A cysteine in a loop, flanked by nonpolar side chains, marked one side of an otherwise largely helical site on the TipAS antibiotic-recognition domain-containing protein from Verrucomicrobiae. The binder was a nanobody of 123 residues, numbered here sequentially and not by an antibody scheme. All structures and binding outcomes were computed predictions, with nothing measured at the bench.

Target sequence: MALFTNYDEWRSSITGVCRLELTRSYCEERRKALADESDPATGDFVRAYGPAYRDTVVSWFRQAGEEAVK

Starting nanobody: QVQLVESGGGLAKPGGSLRLSCVATGTEIRFGTVGWYRQAPGKDRELVAEIIGGNRINYADSVKGRFTISRDDAKNAVYLQMSDLKSEDTAVYYCNIDLGKSVFLRGADLDYWGQGTRVTVSS

At the start, the nanobody's CDR3 made most of the contacts. Its F104 lay among target R30, A33, L34, A41, T42, F45 and F61, while its L105 rested on target I14, C18, L20 and Y26. In CDR1, the nanobody's own R30 formed a salt bridge with target E9. Swap positions below always refer to the nanobody.

The first design swapped F to V at position 31 and T to L at position 33, both in CDR1, and predicted binding was about unchanged. V31 kept the phenylalanine's contact with target F4 but no longer reached E9. L33, like the threonine, only grazed target Y49. The starting sequence remained the current lead.

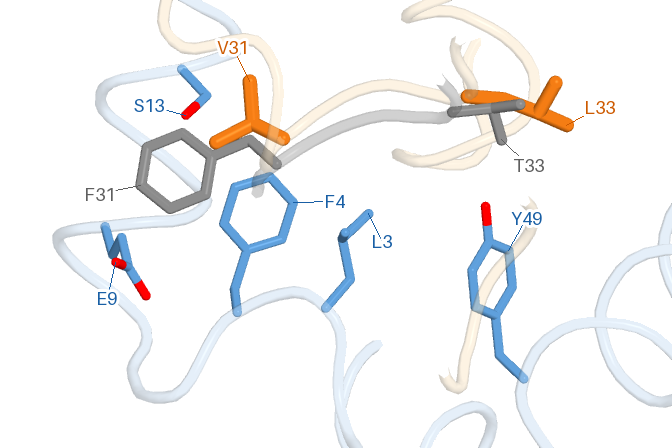
F to V at position 31 and T to L at position 33 near target F4, E9 and Y49, with old side chains in gray, new ones in orange and target residues in blue. These views use one predicted model apiece and draw its polar contacts as dashes; the description keeps to bonds found in a majority of the models.

Swapping T to D at position 33 and A to P at position 108 was predicted to boost binding. D33 turned a glancing contact with target Y49 into a hydrogen bond, as suits a carboxylate facing a tyrosine hydroxyl. Position 108 had no steady target contact with either residue, though proline may have stiffened CDR3. Their shares of the gain could not be separated, and both entered the current lead.

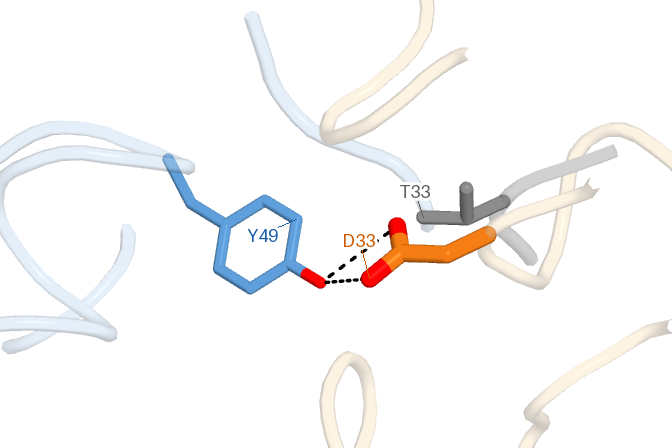
T to D at position 33, beside target Y49.

The next design combined I to S at position 52, G to E at position 54, K to R at position 101 and F to V at position 104. It underperformed badly in silico, and the nanobody could not be placed reliably on the target. The first three positions had made only light contacts, whereas F104 had filled a mostly hydrophobic pocket. Shrinking it to valine was a plausible cause, though untested alone.

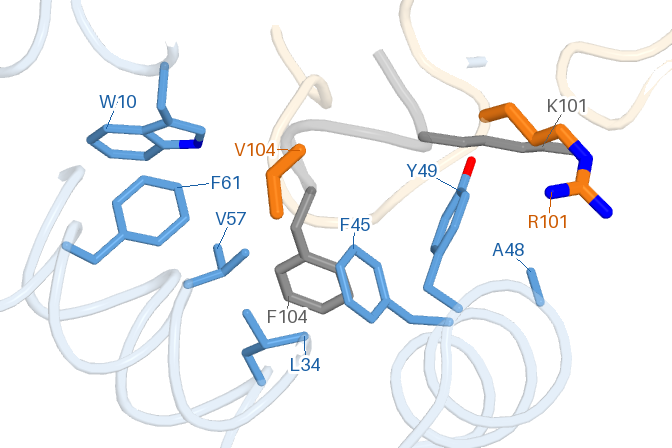
F to V at position 104 and K to R at position 101, with target L34, F45, Y49 and F61.

Another design swapped R to I at position 30, D to T at position 33, N to D at position 55 and L to F at position 105. It was predicted to bind far worse and gave no trustworthy complex. It removed the side chains that bonded to target E9 and Y49, added a charge beside target M1, and put a ring where leucine had fitted against target I14, L20 and Y26. Any of these could have contributed.

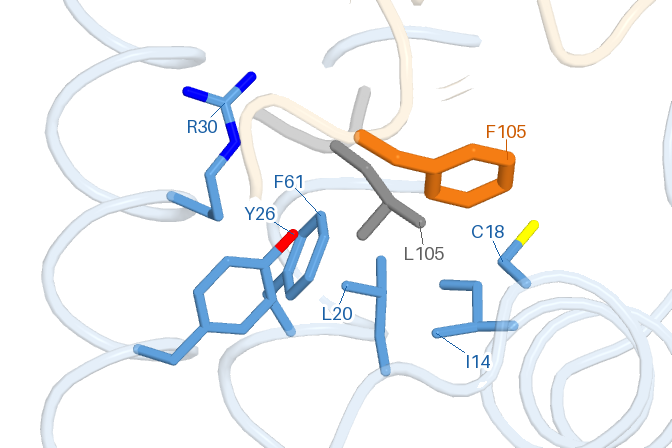
L to F at position 105, among target I14, L20, Y26 and F61.

D to I at position 33, with G to H at position 54, was computed to be unfavorable. Isoleucine could not hydrogen-bond to target Y49 and merely brushed it, while H54 in CDR2 only skimmed target M1. Some nonpolar contacts appeared elsewhere, but nanobody S102 lost a backbone hydrogen bond to target Y53. The result was consistent with a preference for aspartate at 33, although the histidine may also have mattered.

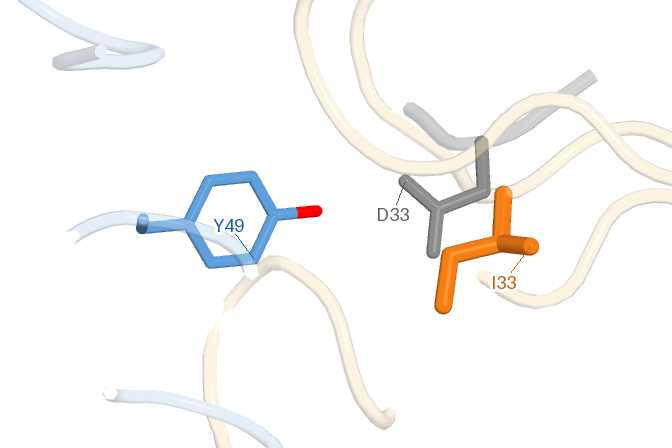
D to I at position 33, next to target Y49.

A design with R to K at position 106 and D to G at position 109, both in CDR3, outperformed the current lead in silico. K106 kept the backbone hydrogen bond to target Y26 and the packing on Y26 and R30. It gave up the arginine's salt bridge to target E29, but also its close approach to the positive charge of target R30. Easing that repulsion may have helped, as may the flexibility of G109, which made no steady contact. Both swaps were carried forward.

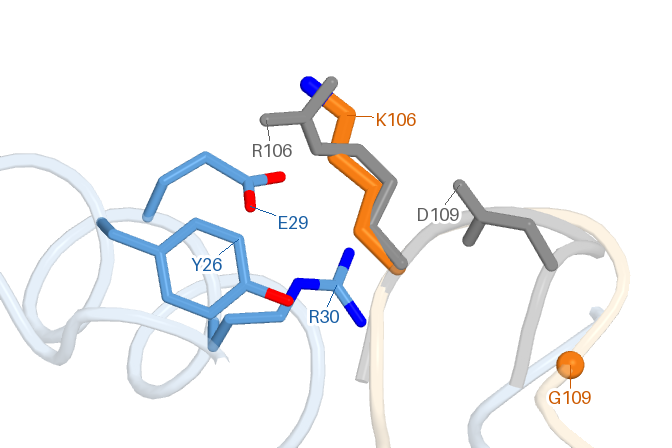
R to K at position 106 and D to G at position 109, with target Y26, E29 and R30.

Next came E to V at position 28, F to I at position 31, I to T at position 57 and V to L at position 103, which together were predicted to bind better. V28 just reached target V17, and T57 stayed clear of the target. I31 and L103 both packed on target F4, giving up the old residues' contacts with E9 and with W10 and I14, respectively. Nanobody L105 gained target F61, while K106 moved near the charge of target R30. These mixed changes did not clearly explain the gain. All four swaps joined the current lead.

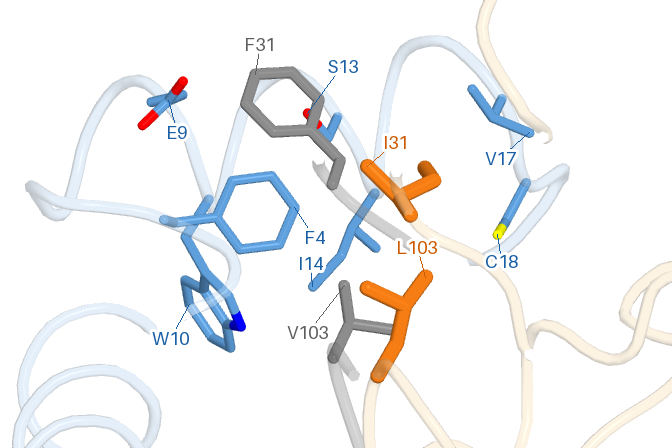
V to L at position 103 and F to I at position 31, around target F4, E9, W10 and I14.

Swapping R to Q at position 56 and F to Y at position 104 left predicted binding about level. Q56 lost the arginine's hydrogen bond to the backbone of target R47. Y104 kept nearly all of the phenylalanine's packing and hydrogen-bonded to target T42, suggesting that the pocket could accommodate a hydroxyl on the same ring. The current lead stayed as it was.

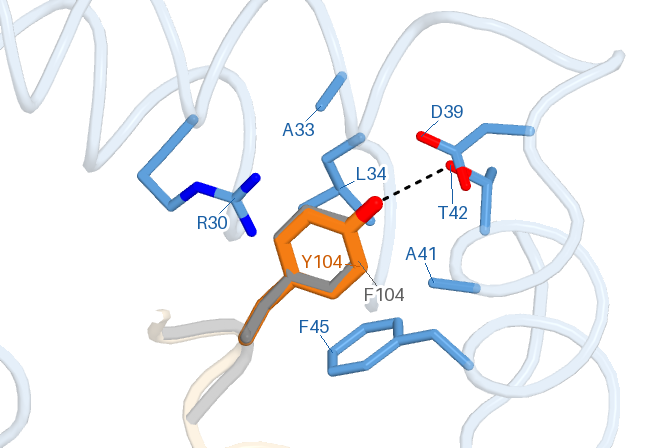
F to Y at position 104, among target R30, L34, T42 and F45.

R to W at position 56 with L to Y at position 99 was also computed to be roughly neutral. W56 had no steady target contact, so the bond to target R47 again seemed dispensable. In CDR3, Y99 packed on target C18, which leucine had only brushed, but the pair brought no net gain and was not kept.

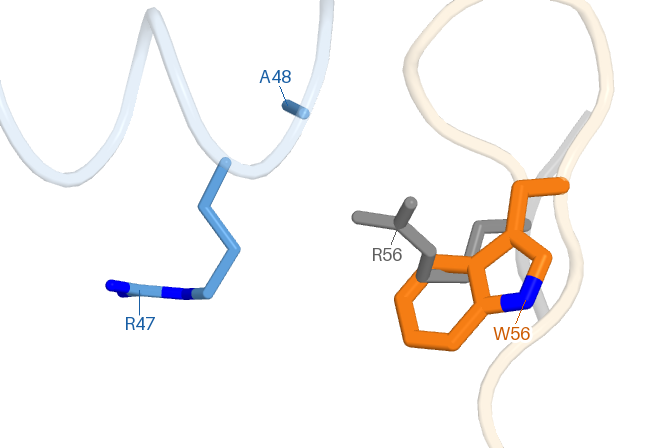
R to W at position 56, near target R47 and A48.

The following design swapped G to D at position 54, K to G at position 101, S to D at position 102 and F to Y at position 104. It was predicted to diminish binding sharply, and no dependable binding arrangement emerged. Since Y104 had been tolerated earlier, suspicion fell on the other swaps. Two placed negative charges where small neutral residues had grazed target L3 and Y49, and the glycine may have loosened CDR3.

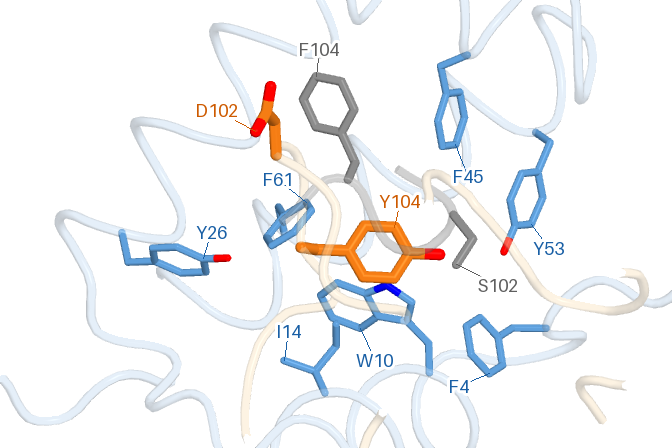
F to Y at position 104 and S to D at position 102, with target F4, F45, Y53 and F61.

F to L at position 104, paired with K to W at position 106, was computed to be highly unfavorable. The model could not settle on a complex. Leucine preserved hydrophobicity but lacked the broad, flat ring that had reached from target R30 to F61. Tryptophan also added bulk beside target Y26 and R30, so this design alone could not apportion the loss.

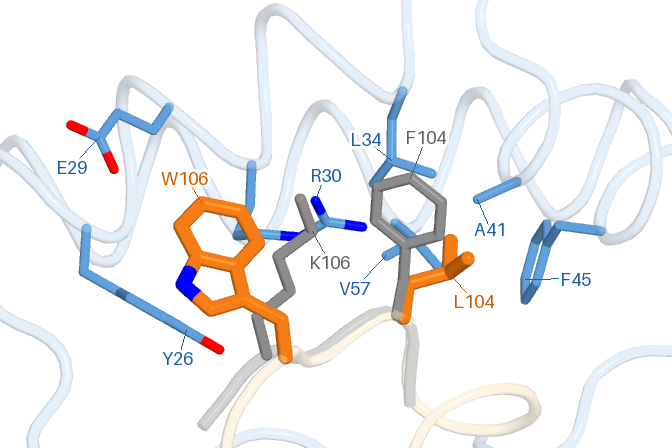
F to L at position 104 and K to W at position 106, with target Y26, R30, L34 and F45.

With S to A at position 102 and F to D at position 104, the nanobody was predicted to bind much worse. A102 made light contacts much like the serine's. D104 formed a salt bridge with target R30 but lost the packing on A33, A41 and T42, and it set a charge against L34, F45 and F61. The ion pair apparently could not repay the cost of an underfilled, greasy pocket.

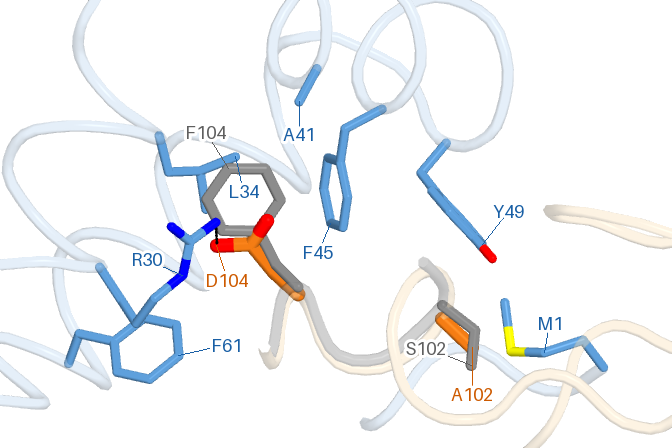
F to D at position 104 and S to A at position 102, with target R30, L34, F45 and F61.

A further design swapped R to A at position 30, R to Y at position 56, S to D at position 102 and L to Q at position 103. It underperformed by a wide margin in silico. A30 lost both the salt bridge to target E9 and the hydrogen bond to the L3 backbone. Q103 traded packing on target F4 for faint contacts with mostly nonpolar neighbors, and D102 brought a charge near target F45 without a partner. Y56 made no steady contact, but that had been tolerated before, making the other three likelier causes.

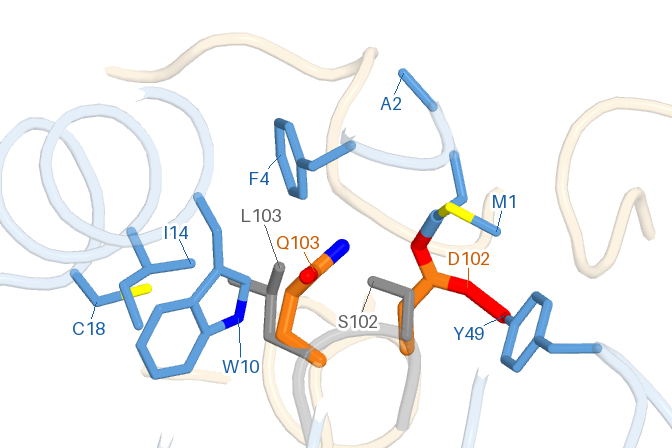
L to Q at position 103 and S to D at position 102, with target F4, W10, I14 and Y49.

R to F at position 56 and K to M at position 106 made little difference to predicted binding. F56 exchanged the bond to target R47 for packing on M1. M106 kept the backbone hydrogen bond to target Y26 and the packing on R30 while removing the nearby like charge. A positive charge at 106 thus seemed unnecessary, yet removing it gave no evident benefit. Neither swap was adopted.

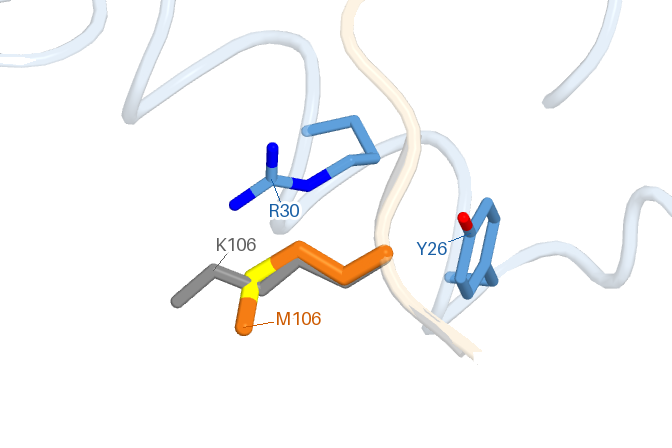
K to M at position 106, beside target Y26 and R30.

Swapping G to A at position 54 and L to D at position 105 was predicted to diminish binding greatly. A54 packed on target M1. D105 hydrogen-bonded to target Y26 and still touched L20, but lost I14 and F61, and nanobody K106 lost its backbone bond to Y26. Placing a carboxylate in this hydrophobic patch was the likeliest cause.

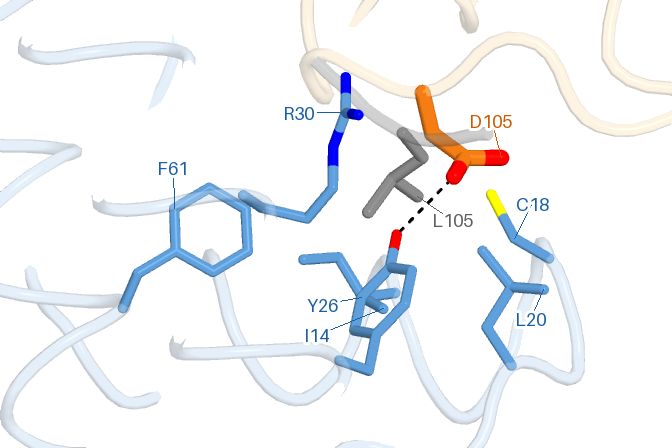
L to D at position 105, among target I14, L20, Y26 and F61.

The design with G to V at position 53 and L to M at position 105 underperformed in silico. M105 held on to target I14, L20 and Y26 but not F61. V53 in CDR2 packed on target M1, L3, A48 and Y49, while nanobody R30 and R56 lost their hydrogen bonds to the target backbone. The valine may have nudged the loops out of place, or methionine may have fitted less snugly than leucine.

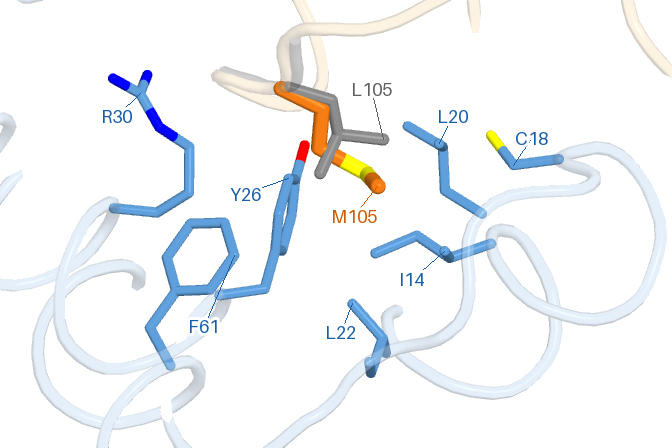
L to M at position 105, among target I14, L20, Y26 and F61.

S to Y at position 102 with K to W at position 106 was predicted to bind worse. Y102 packed on target A2, F4 and Y49 and bonded to the A2 backbone. W106 kept the backbone bond to target Y26 and added a hydrogen bond to E29. Meanwhile, nanobody I31 lost target F4, and nanobody R30 shifted its hydrogen bond from target L3 to M1, hinting that the new bulk displaced existing contacts. The complex still formed with W106, which pointed to L104 in the earlier, larger loss.

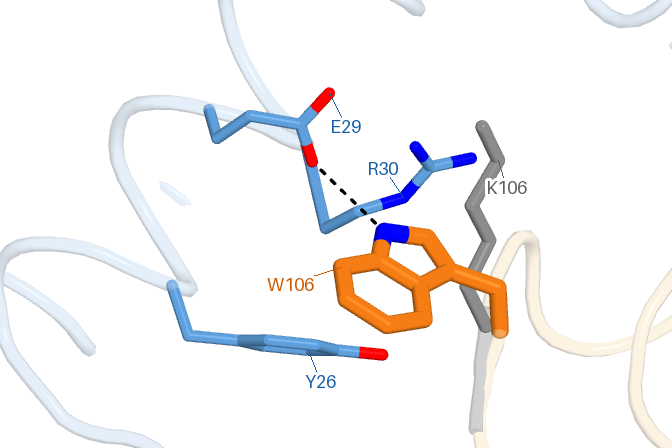
K to W at position 106, with target Y26, E29 and R30.

Another design swapped G to N at position 53, L to F at position 103, F to W at position 104 and L to K at position 110. It was computed to be strongly unfavorable, with no credible placement on the target. Larger rings at adjacent CDR3 positions may have crowded the site, and lysine replaced a leucine that had packed on target C18. No single swap could be blamed.

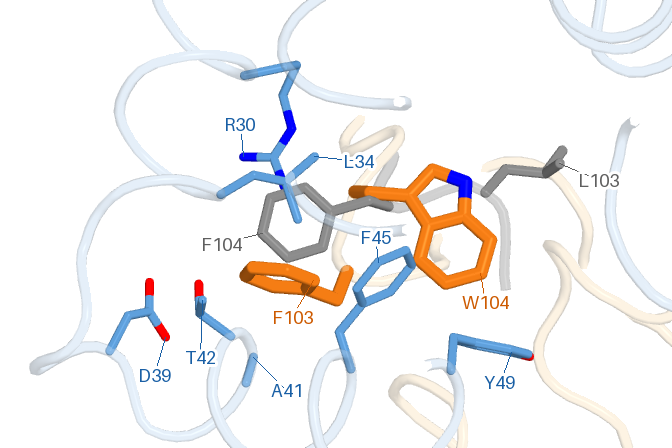
F to W at position 104 and L to F at position 103, with target R30, L34, T42 and F45.

The best design overall was the one that introduced L103. It carried V28, I31, D33, T57, L103, K106, P108 and G109, and it was predicted to bind far better than the start, though its modelled interface was only moderately confident.

Final nanobody: QVQLVESGGGLAKPGGSLRLSCVATGTVIRIGDVGWYRQAPGKDRELVAEIIGGNRTNYADSVKGRFTISRDDAKNAVYLQMSDLKSEDTAVYYCNIDLGKSLFLKGPGLDYWGQGTRVTVSS

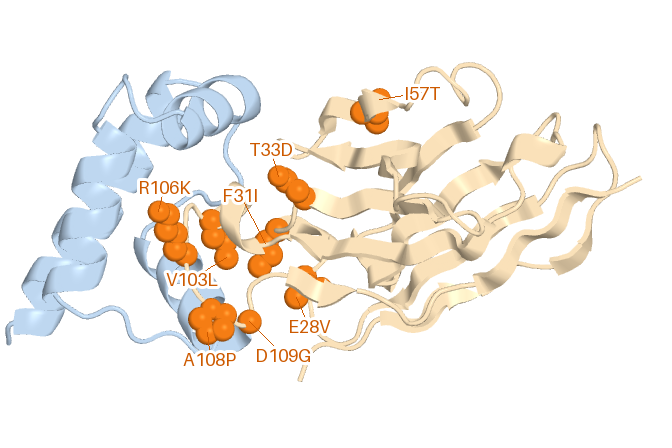
The whole final complex, with the target in pale blue, the nanobody in pale orange and side chains that differ from the start as orange spheres.

For this target, the predictions favored an interface built on hydrophobic CDR3 side chains. Nanobody position 104 was best served by phenylalanine, or possibly tyrosine, against target L34, F45 and F61. Position 105 favored leucine against target I14, L20, Y26 and F61, while aliphatic residues at 31 and 103 covered target F4. Around that core, the preferred designs had arginine at 30 for target E9, aspartate at 33 for target Y49, and a slender lysine or methionine at 106 with its backbone bonded to target Y26. Position 56 tolerated varied side chains.

The predictions disfavored designs with smaller or larger replacements for the ring at 104, charged or polar residues at 103 and 105, or a carboxylate at 104. Designs that replaced the glycines at 53 and 54 or the serine at 102 also fared worse. Because swaps always came in groups, these preferences were inferences, but added contacts repeatedly failed to offset a disturbed hydrophobic core.